# Editing a minibinder against a bacterial NUDIX protein

A phenylalanine at the end of a strand, with a proline just beyond it, offers a binder a small nonpolar ledge. It marks one end of our site on a bacterial NUDIX domain-containing protein. From there the surface continues across hydrophobic strands bordered by arginines and lysines.

Here is the target: MIQKHCFECGTALIEKELEEEGIVPYCPKCQQYRFPMYNVAVSMIVVDEETRKILLIQQYGKPSYILVAGYVNRGEAEEHAVVREVREETGLEVEHLRFNRTKFFEPSNTLMQPFGRL

And here is the starting minibinder, 91 residues long: NNHFDLRAMIYEMTKNGRSATIVFEADYDDGDDPRYTITAVLTYTDKDGNTQTETYTVIVYDDSEDADDEFLDSFQDLYFDVKQLMYRLLQ

All structures and binding effects here are model predictions, so experiments might tell another story.

The ledge is the target's F105 and P107. The binder lays its helix across the site, with L72 and F75 on target I45 and I54, Q76 and F80 around target P114, and Q84 and Y87 on the ledge. Its first strand pairs with the backbone of target Y65. We compare each mutant with the template, meaning the best design so far, beginning with the starting sequence.

## Q76K

We replace the glutamine in the middle of the binder's helix with lysine, and the edit is predicted to be neutral. Q76 rests against target I45 and P114 and hydrogen-bonds to target N100 and the F115 backbone. Lysine keeps those bonds and trades P114 for target S43, while binder D73 and D77 lose their hydrogen bonds to N100. Gains and losses may cancel, and we keep glutamine.

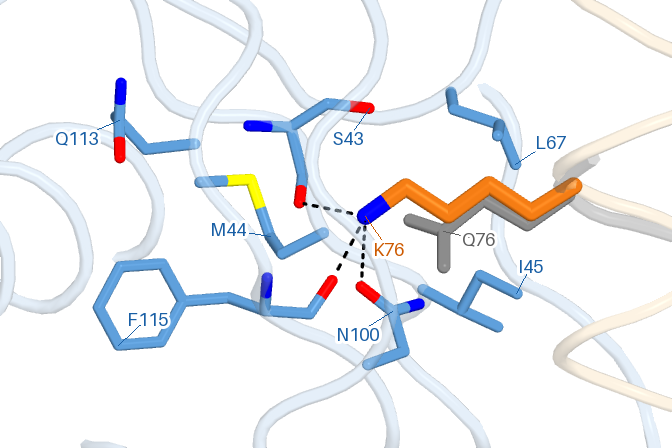
Q76K is shown with the old side chain in gray, the new one in orange, and target residues including S43, I45, N100 and F115 in blue. In every panel, a dashed line is a polar contact in that particular model; the text counts only contacts that most of the models share.

## F80L

One helical turn along, F80L scores level with the template. The phenylalanine covers target S43, M112 and P114, whereas leucine touches target K103 and P114. The binder's first strand also adjusts, pairing with target Y65 through M9 instead of I10. A smaller hydrophobic group seems adequate, but the edit is not adopted.

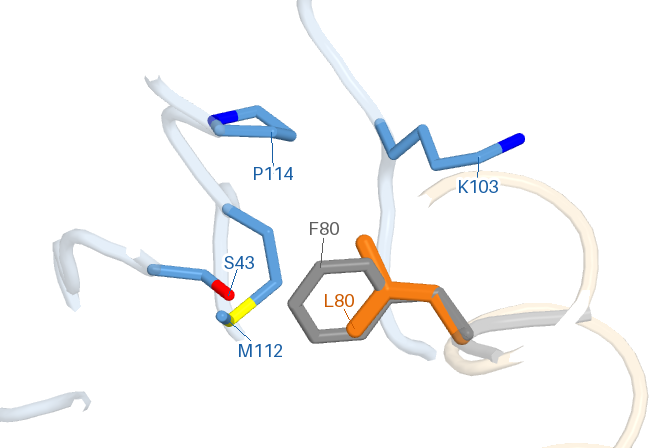
F80L appears beside target S43, K103, M112 and P114.

## Q76E

Back at position 76, glutamate is predicted to be deleterious. It still lies against target I45 and P114, but the hydrogen bonds to target N100 and the F115 backbone disappear. The binder shifts, and its F4 leaves target V47 and R52. Glutamate has nearly the shape of glutamine but cannot donate a hydrogen bond, which is a likely cause.

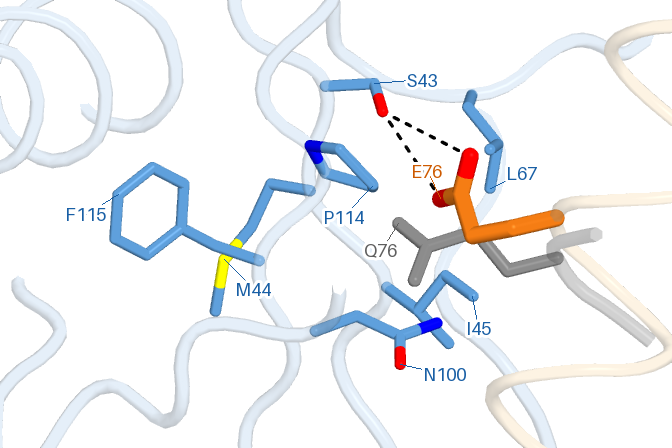
Q76E is drawn with target I45, N100, P114 and F115.

## E12L

In the binder's first strand, E12L makes no appreciable difference to the score. The glutamate touches target P63, while leucine finds no lasting partner, and binder M9 again takes over the pairing with target Y65. The contact at position 12 looks dispensable, and the template stands.

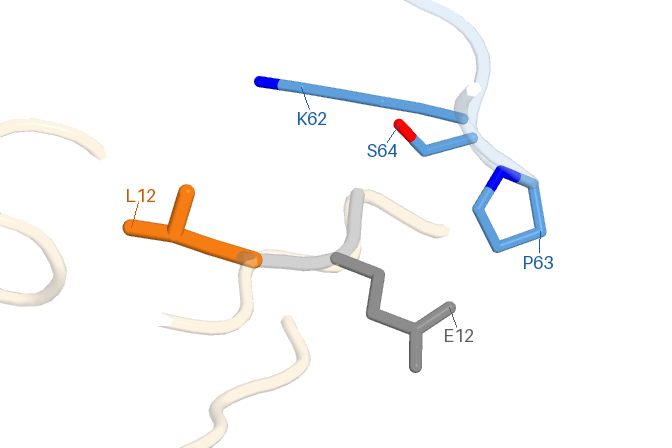
E12L is shown near target K62, P63 and S64.

## F75Y

Adding a hydroxyl to the helix's F75 gives a mutant that scores below the template. Either ring sits on target I45 and I54. Nearby, binder D73 and Q76 lose their hydrogen bonds to target N100, and Q76 gains one to target S43. Perhaps a polar group is awkward among these isoleucines and nudges the helix.

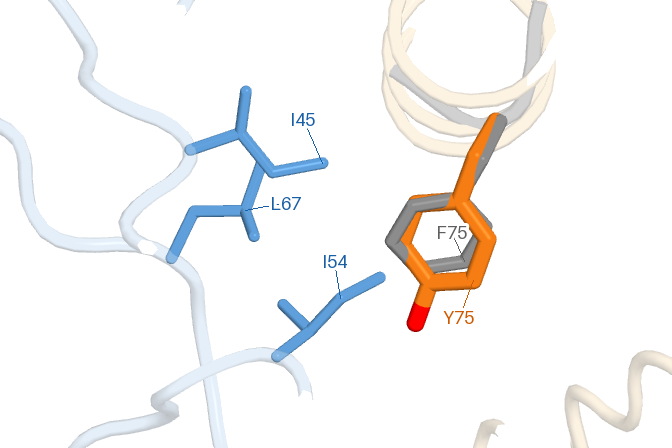
F75Y faces target I45, I54 and L67.

## F80N

With asparagine at helix position 80, the mutant scores far below the template. The original ring lies over target S43, M112 and P114, but the mutant cannot be placed reliably, so we have no new contacts to read. Since leucine is tolerated, the trouble is probably the loss of nonpolar surface more than the loss of aromaticity.

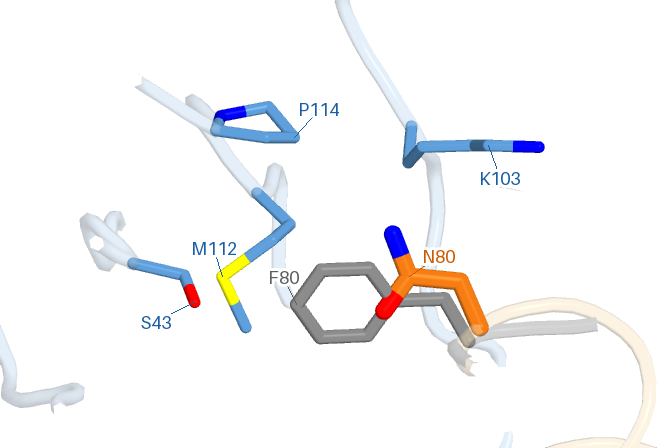
F80N is laid onto the earlier design's pose, beside target S43, K103, M112 and P114.

## Q84D

Farther along the helix, Q84D is inferior by the score. Glutamine spans target F105 and P107 and hydrogen-bonds to the backbone of target E106. Aspartate retains only F105, and binder Q76 also loses its bond to target N100. The new side chain is plausibly too short, lacks a donor, and brings negative charge near an acidic residue.

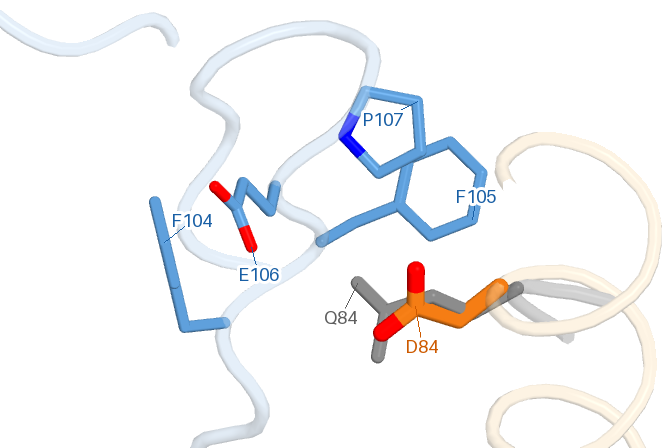
Q84D is seen with target F104, F105, E106 and P107.

## F4L

In the binder's N-terminal loop, F4L is predicted to be neutral. Leucine nestles against target V47 and R52 just as phenylalanine does, and binder D5 picks up contact with target K53. The ring appears unnecessary for this packing, though with nothing gained we retain it.

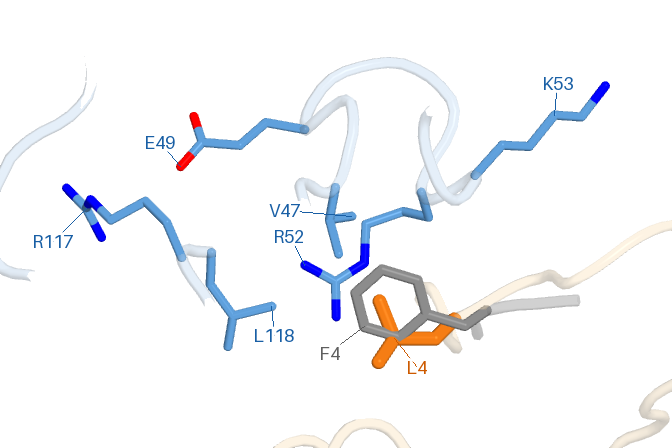
F4L sits among target V47, R52 and K53.

## F75W

Tryptophan at helix position 75 is expected to make a much weaker binder. Phenylalanine fits against target I45 and I54, whereas this mutant has no trustworthy bound arrangement. Taken with the tyrosine result, that suggests a snug hydrophobic space with little tolerance for added bulk or polarity.

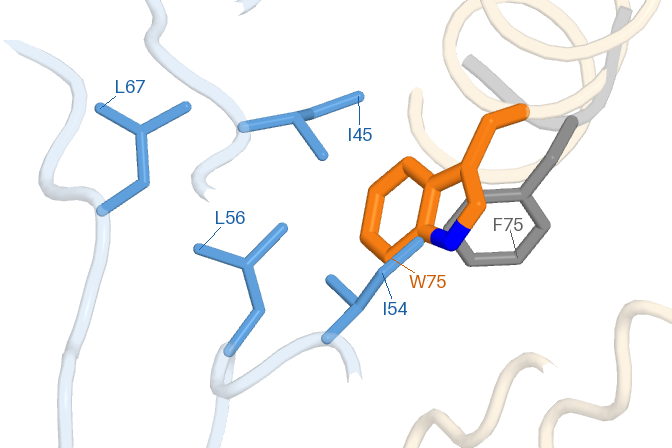
F75W is displayed with target I45, I54, L56 and L67.

## Y36R

Y36R, in the binder's third strand, scores below the template. Tyrosine only grazes target R52, and arginine makes no persistent contact. Yet the whole binder moves: its F4 leaves target V47 and R52, and its R7 forms a salt bridge with target E89. Repulsion between the new arginine and target R52 could be responsible.

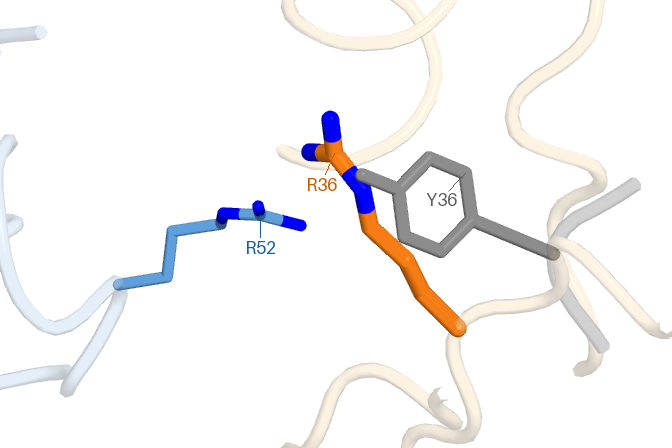
Y36R is pictured with target R52.

## D68E

Lengthening the acid near the start of the helix, D68E, is predicted to be deleterious. Aspartate forms a salt bridge with target R52, but glutamate touches target L118 instead. The binder shifts, its F4 parting from R52 and its Q76 losing the bond to target N100. The charge is unchanged, so geometry seems to matter.

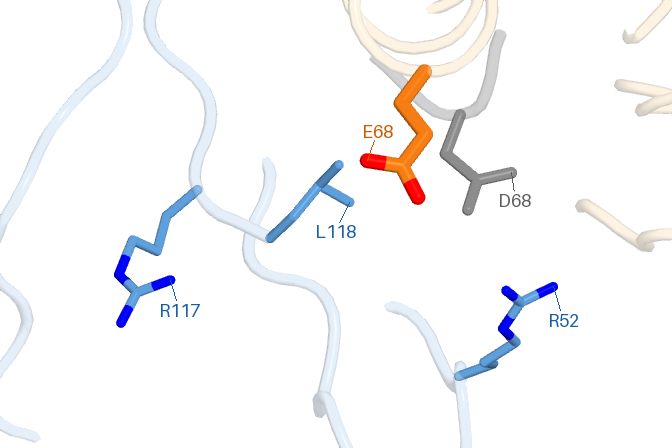
D68E appears with target R52, R117 and L118.

## Q76D

With aspartate at helix position 76, we expect a weaker binder. It holds on to target N100 and P114 but loses target I45 and the bond to the F115 backbone, and the binder moves. Both acids forfeit that backbone bond while lysine preserves it, which argues for a long hydrogen-bond donor here.

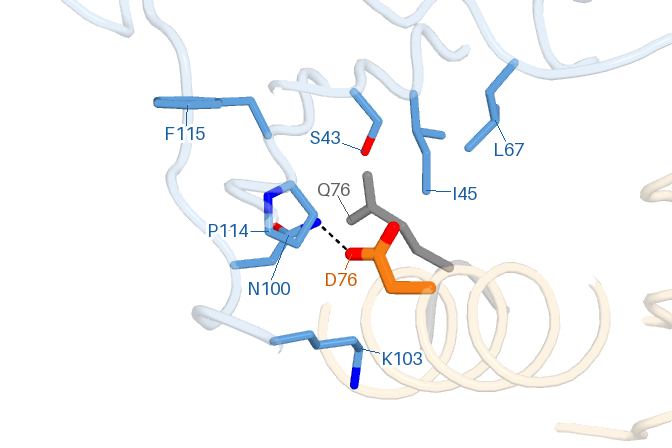
Q76D is shown among target I45, N100, P114 and F115.

## Y87K

Near the end of the helix, Y87K scores above the template. Lysine lies on target F105 and P107 as tyrosine does, presumably using its methylene groups, and binder Y79 gains contact with target I66. Its charge might suit nearby target E106, but no salt bridge appears, and the contacts offer little explanation. This mutant becomes the template.

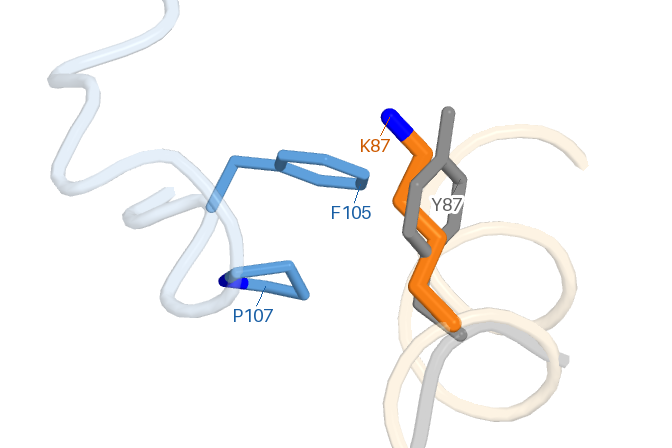
Y87K is drawn against target F105 and P107.

## F71Y

F71Y adds a hydroxyl early in the helix, and the mutant is inferior to the new template by the score. Phenylalanine leans on target I54, which tyrosine hardly reaches. Binder N2 also loses its hydrogen bond to target E50 and its packing on R52, and binder D5 loses a salt bridge to target K53. As at position 75, the isoleucine surface seems to prefer a plain ring.

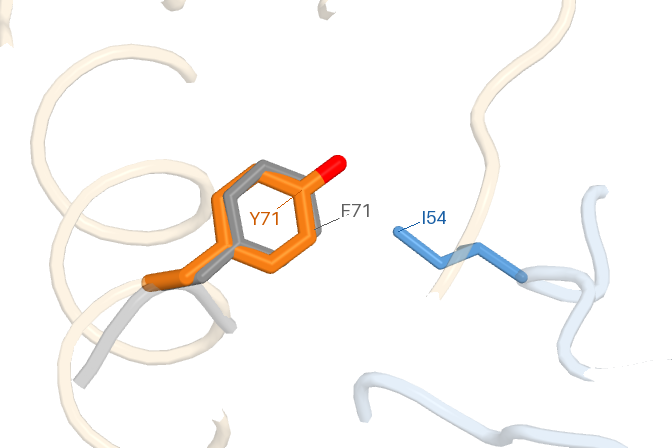
F71Y is seen beside target I54.

## K83L

Swapping the helix's K83 for leucine leaves the score essentially where it is. Both side chains touch target F105, and nothing changes elsewhere. That contact probably depends on hydrocarbon more than on charge. The template keeps lysine.

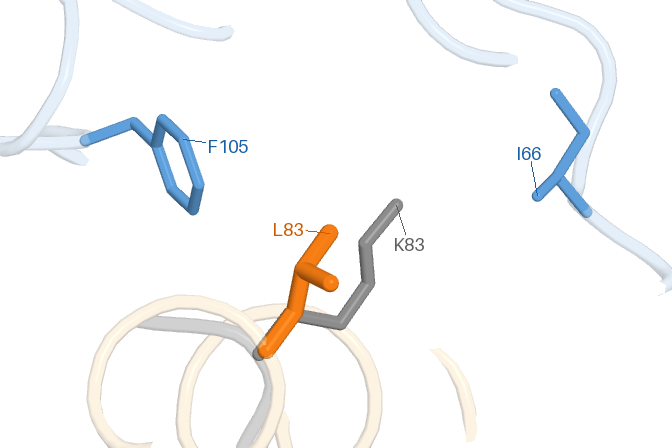
K83L is pictured with target I66 and F105.

## D69T

Near the start of the helix, D69T is predicted to be beneficial. In the template, aspartate rests on target R98 and forms a salt bridge with target R117. Threonine keeps the packing and gives up the bridge, so the contacts do not explain the gain. Removing a charge from a very acidic stretch of the binder may ease internal repulsion. We carry Y87K/D69T forward.

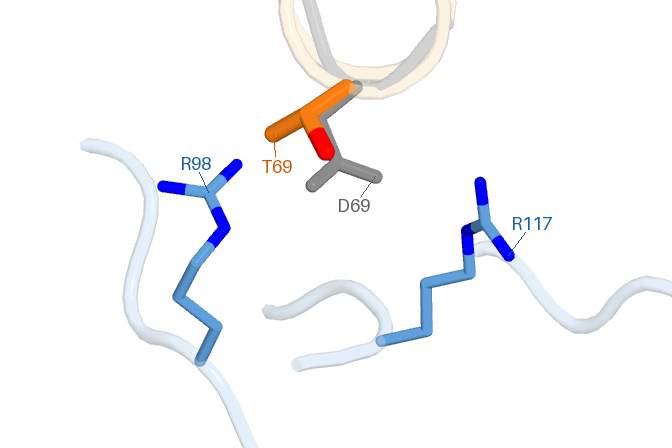
D69T is shown next to target R98 and R117.

## I10L

In the first strand, I10L is far inferior by the score. Isoleucine pairs with target Y65 backbone to backbone, and the mutant yields no dependable placement. Leucine could make the same bond, so that contact alone is no explanation. Possibly the beta-branched isoleucine supports the strand or the binder's own core.

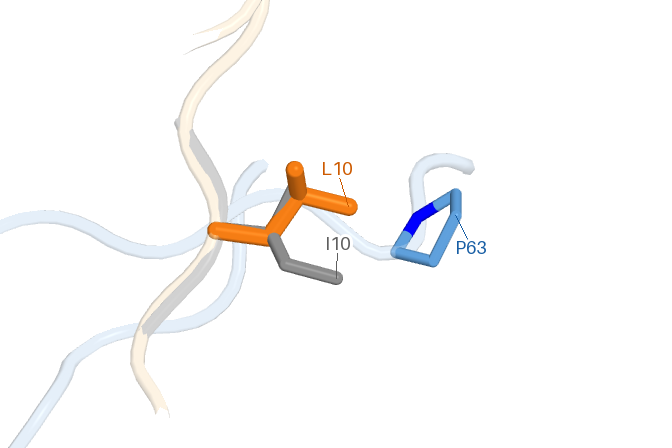
I10L appears near target P63.

## K87Y

Putting tyrosine back at helix position 87, now alongside T69, gives a mutant that is superior by the score, and we keep it. Both residues lie on target F105 and P107. A ring should suit that ledge, but the opposite edit also scores above its template when D69 is present. The contacts do not resolve this, and either the background or variability in the predictions could be involved.

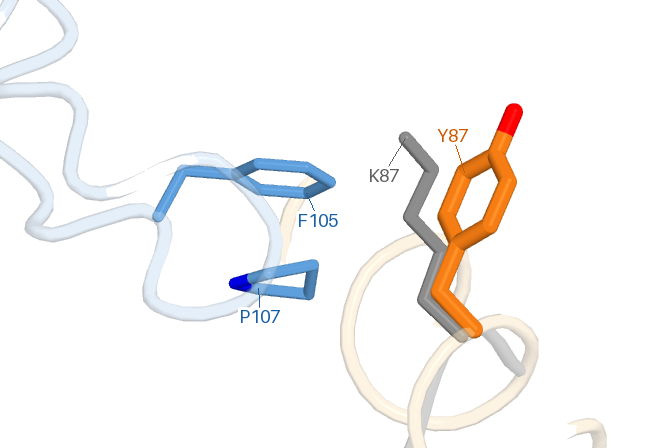
K87Y is displayed with target F105 and P107.

## The design with D69T

The best design overall is this one: NNHFDLRAMIYEMTKNGRSATIVFEADYDDGDDPRYTITAVLTYTDKDGNTQTETYTVIVYDDSEDADTEFLDSFQDLYFDVKQLMYRLLQ

The edits at position 87 cancel, leaving D69T as the only difference from the start. This design scores far above the starting one, and its interface is predicted with confidence.

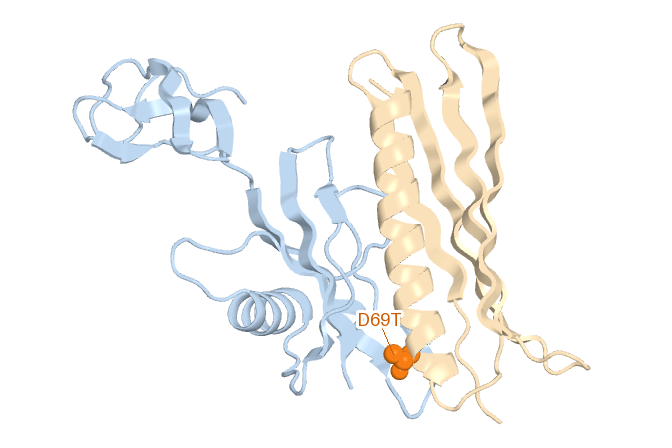
The whole final complex has the target in pale blue and the binder in pale orange, with the changed side chain, T69, as orange spheres.

So what does this target want? The predictions favor a helix with a hydrophobic center: binder F71, L72 and F75 on the patch around target I45 and I54, Y79 on target I66 and L67, and phenylalanine or leucine at 80 over target P114. They favor long hydrogen-bond donors reaching the target's backbone, with glutamine or lysine at 76 and glutamine at 84.

Around that center, binder D68, D73, D77 and D81 pair with target R52, R98, R101 and K103, respectively, although threonine is preferred to aspartate at binder position 69. The ledge accepts tyrosine or lysine at 87, with tyrosine ahead once T69 is present. Binder positions 4, 12 and 83 tolerate leucine, while position 10 is best left as isoleucine.

On the binder, the predictions advise against hydroxyls on the rings at 71 and 75, acids at 76, aspartate at 84, a longer acid at 68 and arginine at 36. They weigh most heavily against tryptophan at 75, asparagine at 80 and leucine at 10.